# Redesigning a nanobody against a phage XkdN-like protein

Our target was the phage XkdN-like protein from Bacillota: MIEKLKLKVPIDINGETVNEIPYDFDVLTAKDKINVGKKFKAAGFTGSVQELDPDYHLFIFAEAVIKADKNITEQDVMRMSMKDTITASSLVRNYFFLDSEEFYRTITSEEESPK

The starting nanobody, numbered sequentially rather than by an antibody scheme, was: QVQLQESGGGLVQAGGSLRLSCAASGRTFSRLVMGWYRQAPGKERELVATIGRFGKARYADSVRGRFTIARDNAKNTVYLQMNSLNPEDTAVYYCNAKRFDPETLRYKSYWGQGTQVTVSS

Every structure and binding outcome here was computed, and nothing was measured.

## CDR2, CDR3 and the target's helices

Step 1 made two changes in the binder's CDR2, R53F and R58F. R53 had touched target Y95 and hydrogen-bonded to the N94 backbone. R58 had touched target Y104, salt-bridged E101 and hydrogen-bonded to the D99 backbone. The predicted interaction gained greatly in strength, and this variant became the incumbent, the design on which further changes were built. F53 stayed against target Y95, while F58 lay on target S100, F103 and Y104. This aromatic surface seemed to reward ring packing, though the step could not apportion the credit.

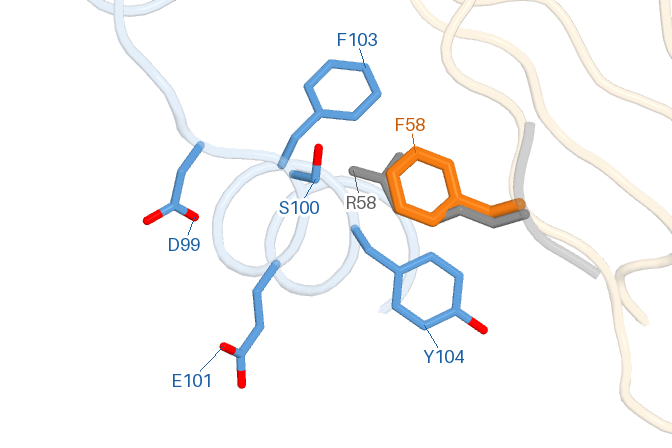
R58F beside target E101, F103 and Y104, with the old side chain gray, the new one orange and target residues blue. Here and below, any dashes link polar atoms that lie close in one sampled model; the description keeps to bonds found in a majority of the models.

Step 2 moved to CDR3 with F100V and P102N. F100 had rested on target S90, L91 and N94, while P102 grazed target K8 and T87. With these changes, the binder was expected to bind far less tightly. No reliable pose emerged, so any explanation was tentative: valine offered less surface, and losing proline may have loosened the loop.

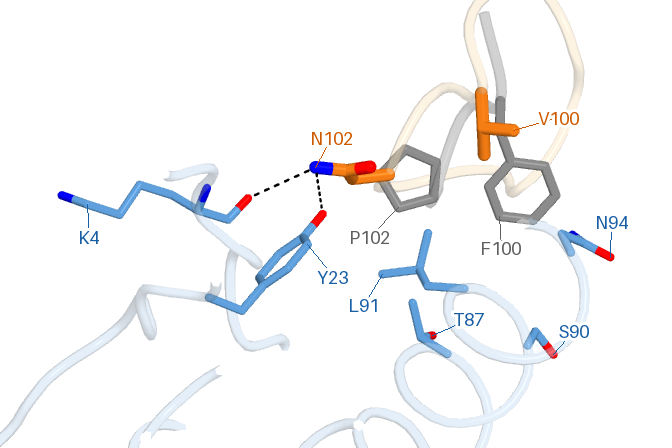
F100V and P102N near target T87, S90, L91 and N94.

Step 3 paired F54L in CDR2 with S109D in CDR3. F54 had leaned on target Y95 and F96, whereas S109 had no lasting partner. The binder bearing both was predicted to stick far worse than the incumbent. L54 kept target F96 but lost Y95, binder F58 left target F103, and D109 remained unengaged. Leucine perhaps could not span both target rings.

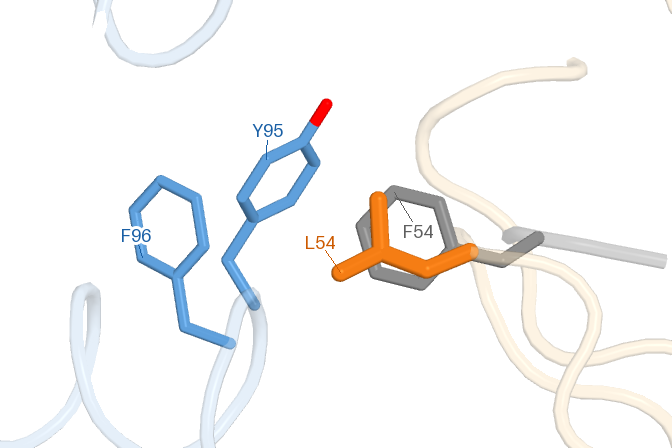
F54L beside target Y95 and F96.

Step 4 tried T50I in CDR2 and Y107W in CDR3. T50 had brushed target I107, while binder Y107 contacted target T106, I107 and E110. The modelled complex held about as well as before, and the incumbent stayed. I50 met target Y104, and W107 lay on target N94, F103 and I107, without the earlier backbone hydrogen bond to E110. Gains and losses apparently balanced.

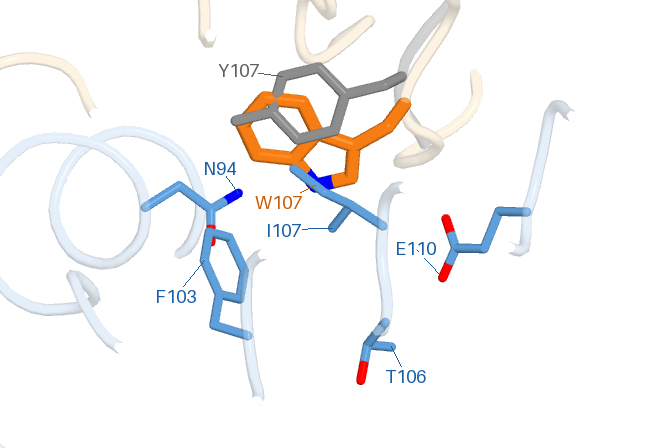
Y107W among target N94, F103, T106, I107 and E110.

## CDR2 and the stretch from target Y95 to Y104

Step 5 was a single change, G52F, at a CDR2 glycine that scarcely reached target F103. The variant's predicted interaction gained strength, making it the incumbent. The new ring nestled against target L98, S100 and F103, and binder F58 ceded its own contact with F103. Since glycine has no side chain, phenylalanine probably filled vacant space and buried hydrophobic surface.

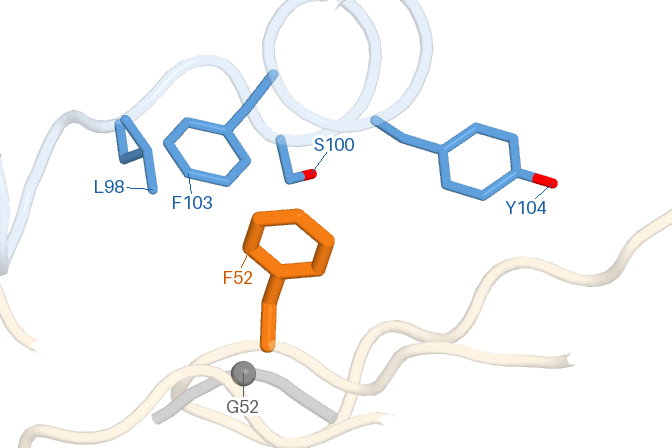
G52F near target L98, S100, F103 and Y104.

Step 6 combined Y59M in CDR2 with F100N. The Y59 backbone had hydrogen-bonded to target Y104, and F100 still covered target S90, L91 and N94. With this pair, the binder was expected to bind much less tightly. It could not be placed with confidence. A small polar amide was plausibly a poor substitute for a ring against leucine, although methionine may have contributed.

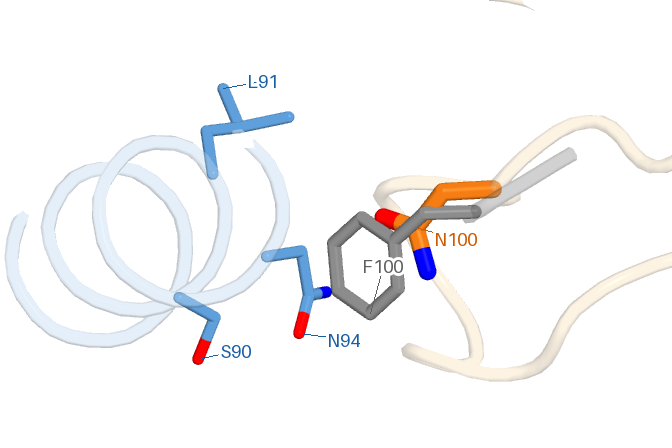
F100N beside target S90, L91 and N94.

Step 7 brought T28I in CDR1 and F58Y. T28 had touched target M1, and F58 had lain across target S100, E101 and Y104. The binder bearing them was predicted to adhere far worse than the incumbent. I28 found no regular partner, and Y58 retained only target Y104. The added hydroxyl may have displaced the ring, but the lost M1 contact could also have mattered.

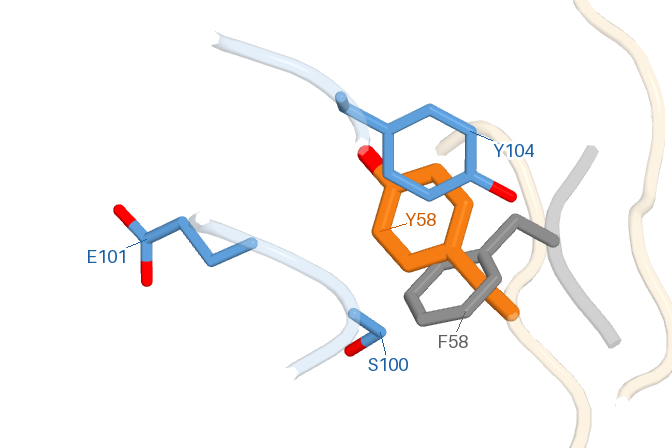
F58Y beside target S100, E101 and Y104.

Step 8 tried F58Y with F54W, replacing the ring on target S100, E101 and Y104 and the ring on target Y95 and F96, respectively. Owing to the pair, the modelled complex weakened sharply. W54 made no stable contact, and Y58 again held only target Y104. Both sites seemed sensitive to shape, so being aromatic was perhaps not enough.

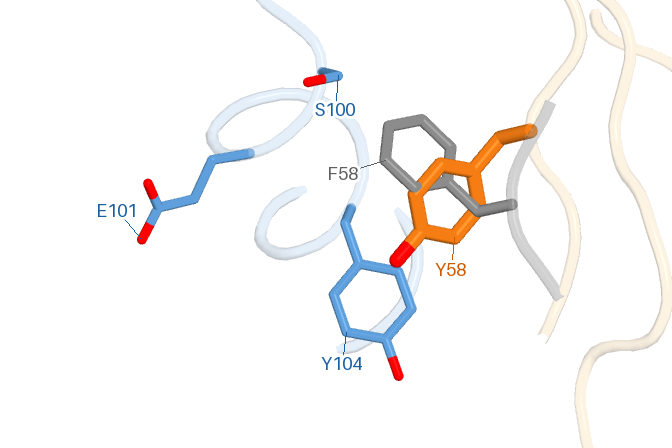
F58Y, from the variant also carrying F54W, near target S100, E101 and Y104.

Step 9 made Y59F and P102H. Y59 had its backbone hydrogen bond to target Y104, and P102 skimmed target T87 and L91. The predicted interaction lost a great deal of strength against the incumbent. H102 reached target L91, but F59 lost the hydrogen bond, and binder F52 slipped off target S100. Removing a hydroxyl leaves the backbone's chemistry intact, so the lost bond suggested a shift in the loop or the pose.

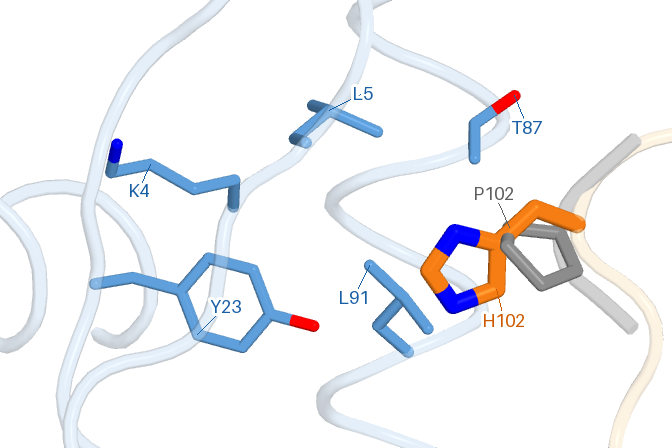
P102H near target K4, L5, Y23, T87 and L91.

Step 10 changed two neighbours, with F52I and F53W. F52 had sat on target L98, S100 and F103, and F53 on target Y95 and L98. With both replaced, the binder was expected to bind far more loosely. There was no trustworthy pose to inspect. Branched isoleucine may have fitted poorly, or tryptophan may have crowded the loop.

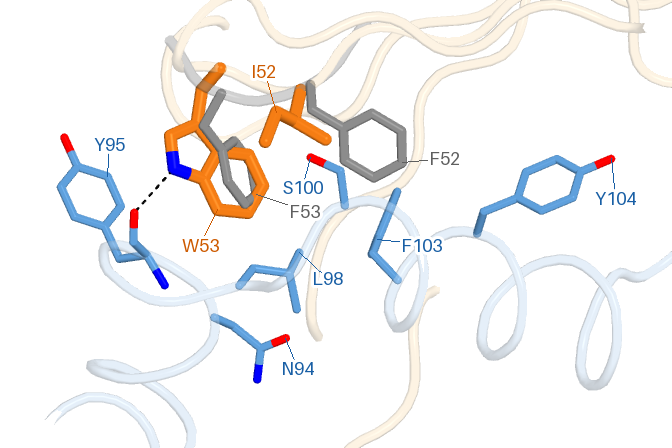
F52I and F53W among target Y95, L98, S100 and F103.

## CDR1 and CDR3, facing target N94, Y95 and F103

Step 11 introduced V33I in CDR1 and K98L in CDR3. V33 had no consistent contact at this point, while K98 lay against target F103 and I107. The binder bearing these was predicted to stick better than the incumbent, and took its place. Binder I33 and L98 both pressed on target F103. Lengthening one hydrophobic side chain and removing a charge probably suited that ring, though neither change was tested alone.

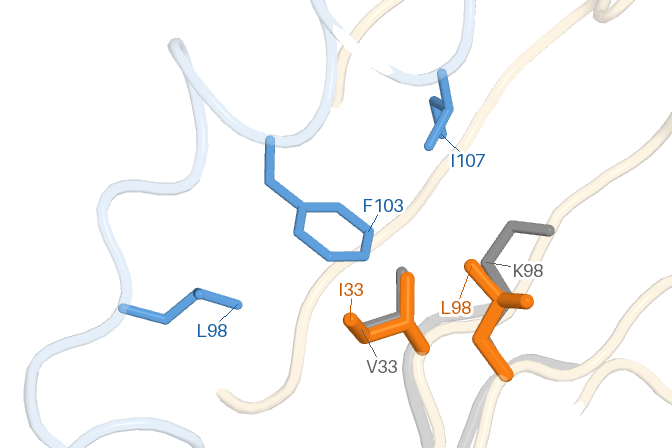
K98L and V33I near target L98, F103 and I107.

Step 12 tested R31E in CDR1 with F100L. R31 had formed salt bridges with target E3 and D26, and both touched and hydrogen-bonded to target Y95. F100 had occupied its patch on target S90, L91 and N94. Owing to these changes, the computed complex weakened greatly, with no dependable pose. Glutamate would likely have repelled the two acidic residues, and leucine may have covered the helix less well.

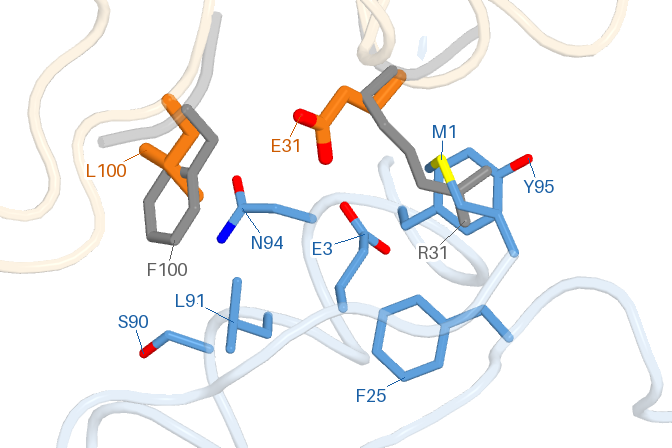
R31E and F100L, laid onto the incumbent's pose, near target E3, S90, L91, N94 and Y95.

Step 13 applied I33F and L98V to two binder residues that had been touching target F103. The variant's predicted interaction fell far below the incumbent's in strength. Its placement was uncertain, so contacts could not explain why. A ring may have been too bulky at binder position 33, or valine too short at 98.

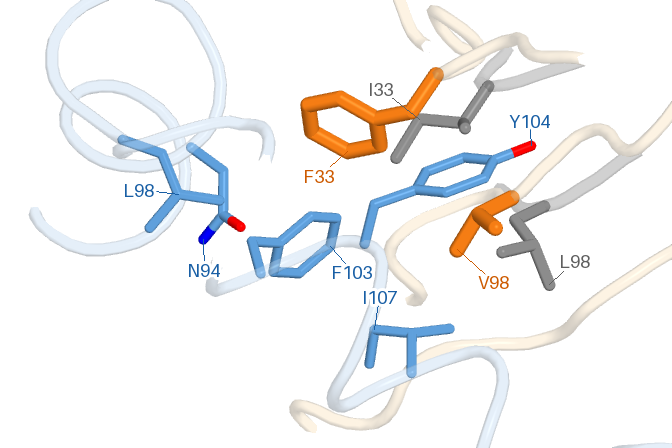
I33F and L98V around target L98, F103, Y104 and I107.

Step 14 used R31N and F100Y, replacing the arginine that engaged target E3, D26 and Y95 and the ring on target S90, L91 and N94. With these, the binder was expected to bind much less tightly. Again no convincing pose appeared. Neutral asparagine could not supply salt bridges, and tyrosine's hydroxyl may have been awkward to bury.

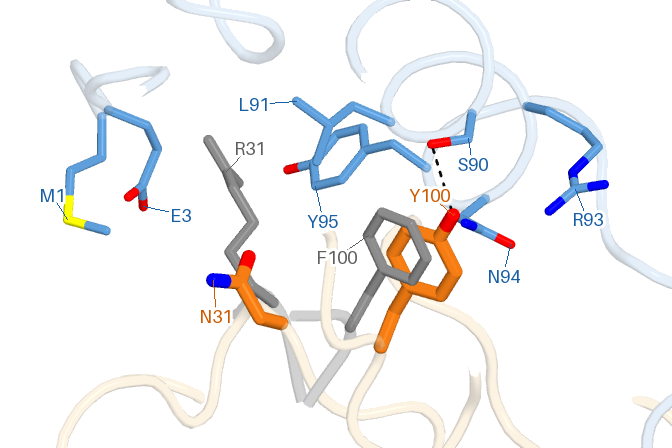
F100Y and R31N near target E3, S90, L91, N94 and Y95.

## The target surface from S90 to F96

Step 15 made F54I alone, where the binder's ring had met target Y95 and F96. The binder bearing it was predicted to stick far worse than the incumbent. I54 held neither partner steadily. Here the loss belonged to one position, and together with the leucine and tryptophan variants it suggested a need for phenylalanine's particular size and flat shape.

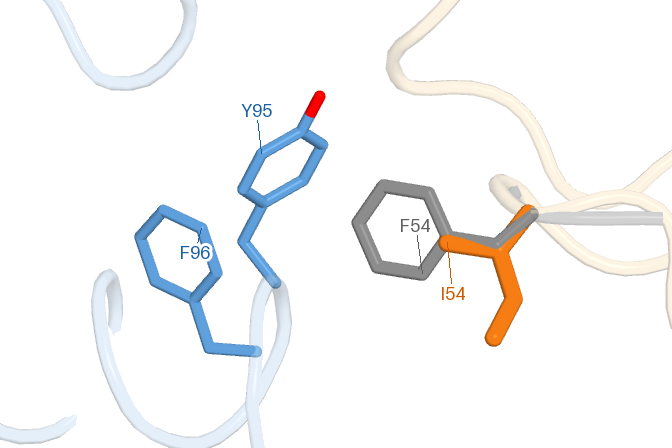
F54I beside target Y95 and F96.

Step 16 combined T28I with the reversion F53R. T28 had only grazed target M1, and F53 had rested on target Y95. The modelled complex remained about as strong as before, so the incumbent was kept. I28 had no firm contact, while R53 touched target Y95 and regained its hydrogen bond to the N94 backbone. Either side chain apparently served at 53. That hinted that R58F had driven the gain in step 1, although the surrounding design had since changed.

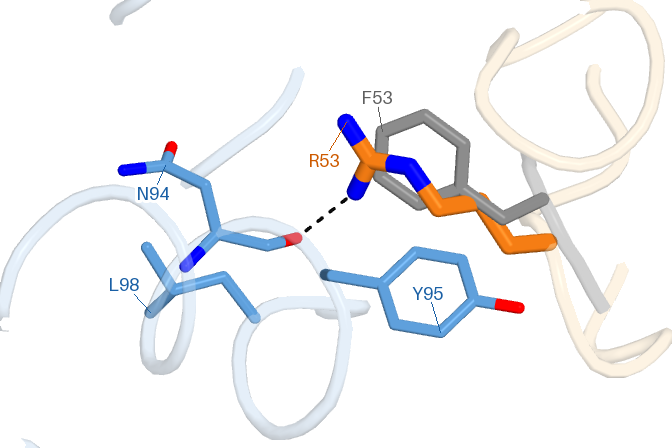
F53R near target N94, Y95 and L98.

Step 17 made F100S alone, replacing the binder's ring on target S90, L91 and N94. The predicted interaction lost much of its strength against the incumbent, and no pose was credible. Small, polar serine presumably left that patch uncovered, which made position 100 a likely contributor to the earlier paired losses too.

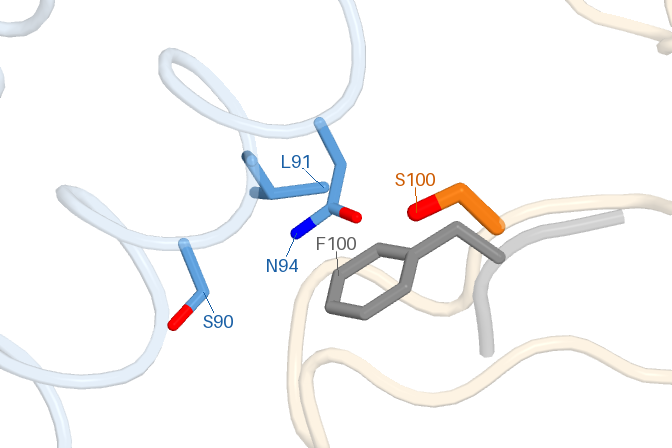
F100S, laid onto the incumbent's pose, beside target S90, L91 and N94.

## The whole interface

The best design overall came from step 11 and carried V33I, G52F, R53F, R58F and K98L. Its interface was confidently modelled, and it was predicted to bind far better than the start.

Its sequence was: QVQLQESGGGLVQAGGSLRLSCAASGRTFSRLIMGWYRQAPGKERELVATIFFFGKAFYADSVRGRFTIARDNAKNTVYLQMNSLNPEDTAVYYCNALRFDPETLRYKSYWGQGTQVTVSS

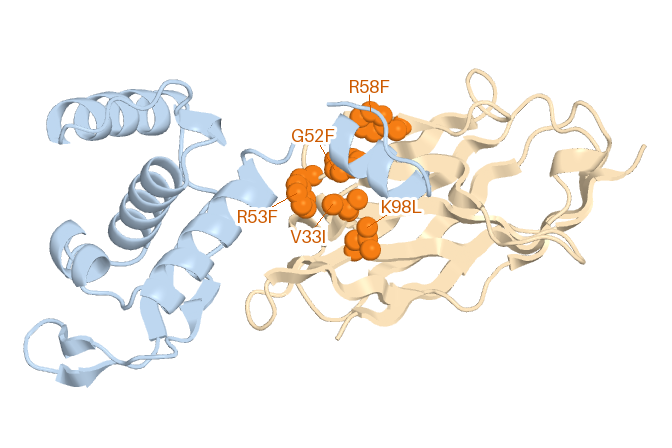
The final complex, with the target pale blue, the binder pale orange and side chains that differ from the start as orange spheres.

So what did this target want? The predictions favored closely fitted hydrophobic packing around target F103 and Y104. On the binder, that meant phenylalanines at 52 and 58 and medium-sized aliphatic residues, I33 and L98, supported by framework L47 and the backbone hydrogen bond from Y59.

They also favored phenylalanine at binder position 54, against target Y95 and F96, and at 100, against target S90, L91 and N94. A positive binder R31 facing target E3 and D26 looked worth keeping, although it was only ever changed alongside F100. There seemed to be more freedom at binder position 53, which accepted arginine or phenylalanine, and at 107, which accepted tyrosine or tryptophan.

The predictions argued against replacing binder F54 or F100, even with similar residues. Less directly, through paired changes, they discouraged adding a hydroxyl at 58, removing the positive charge at 31, disturbing Y59 or P102, and assuming that any hydrophobic side chain would fit at 33, 52 or 98.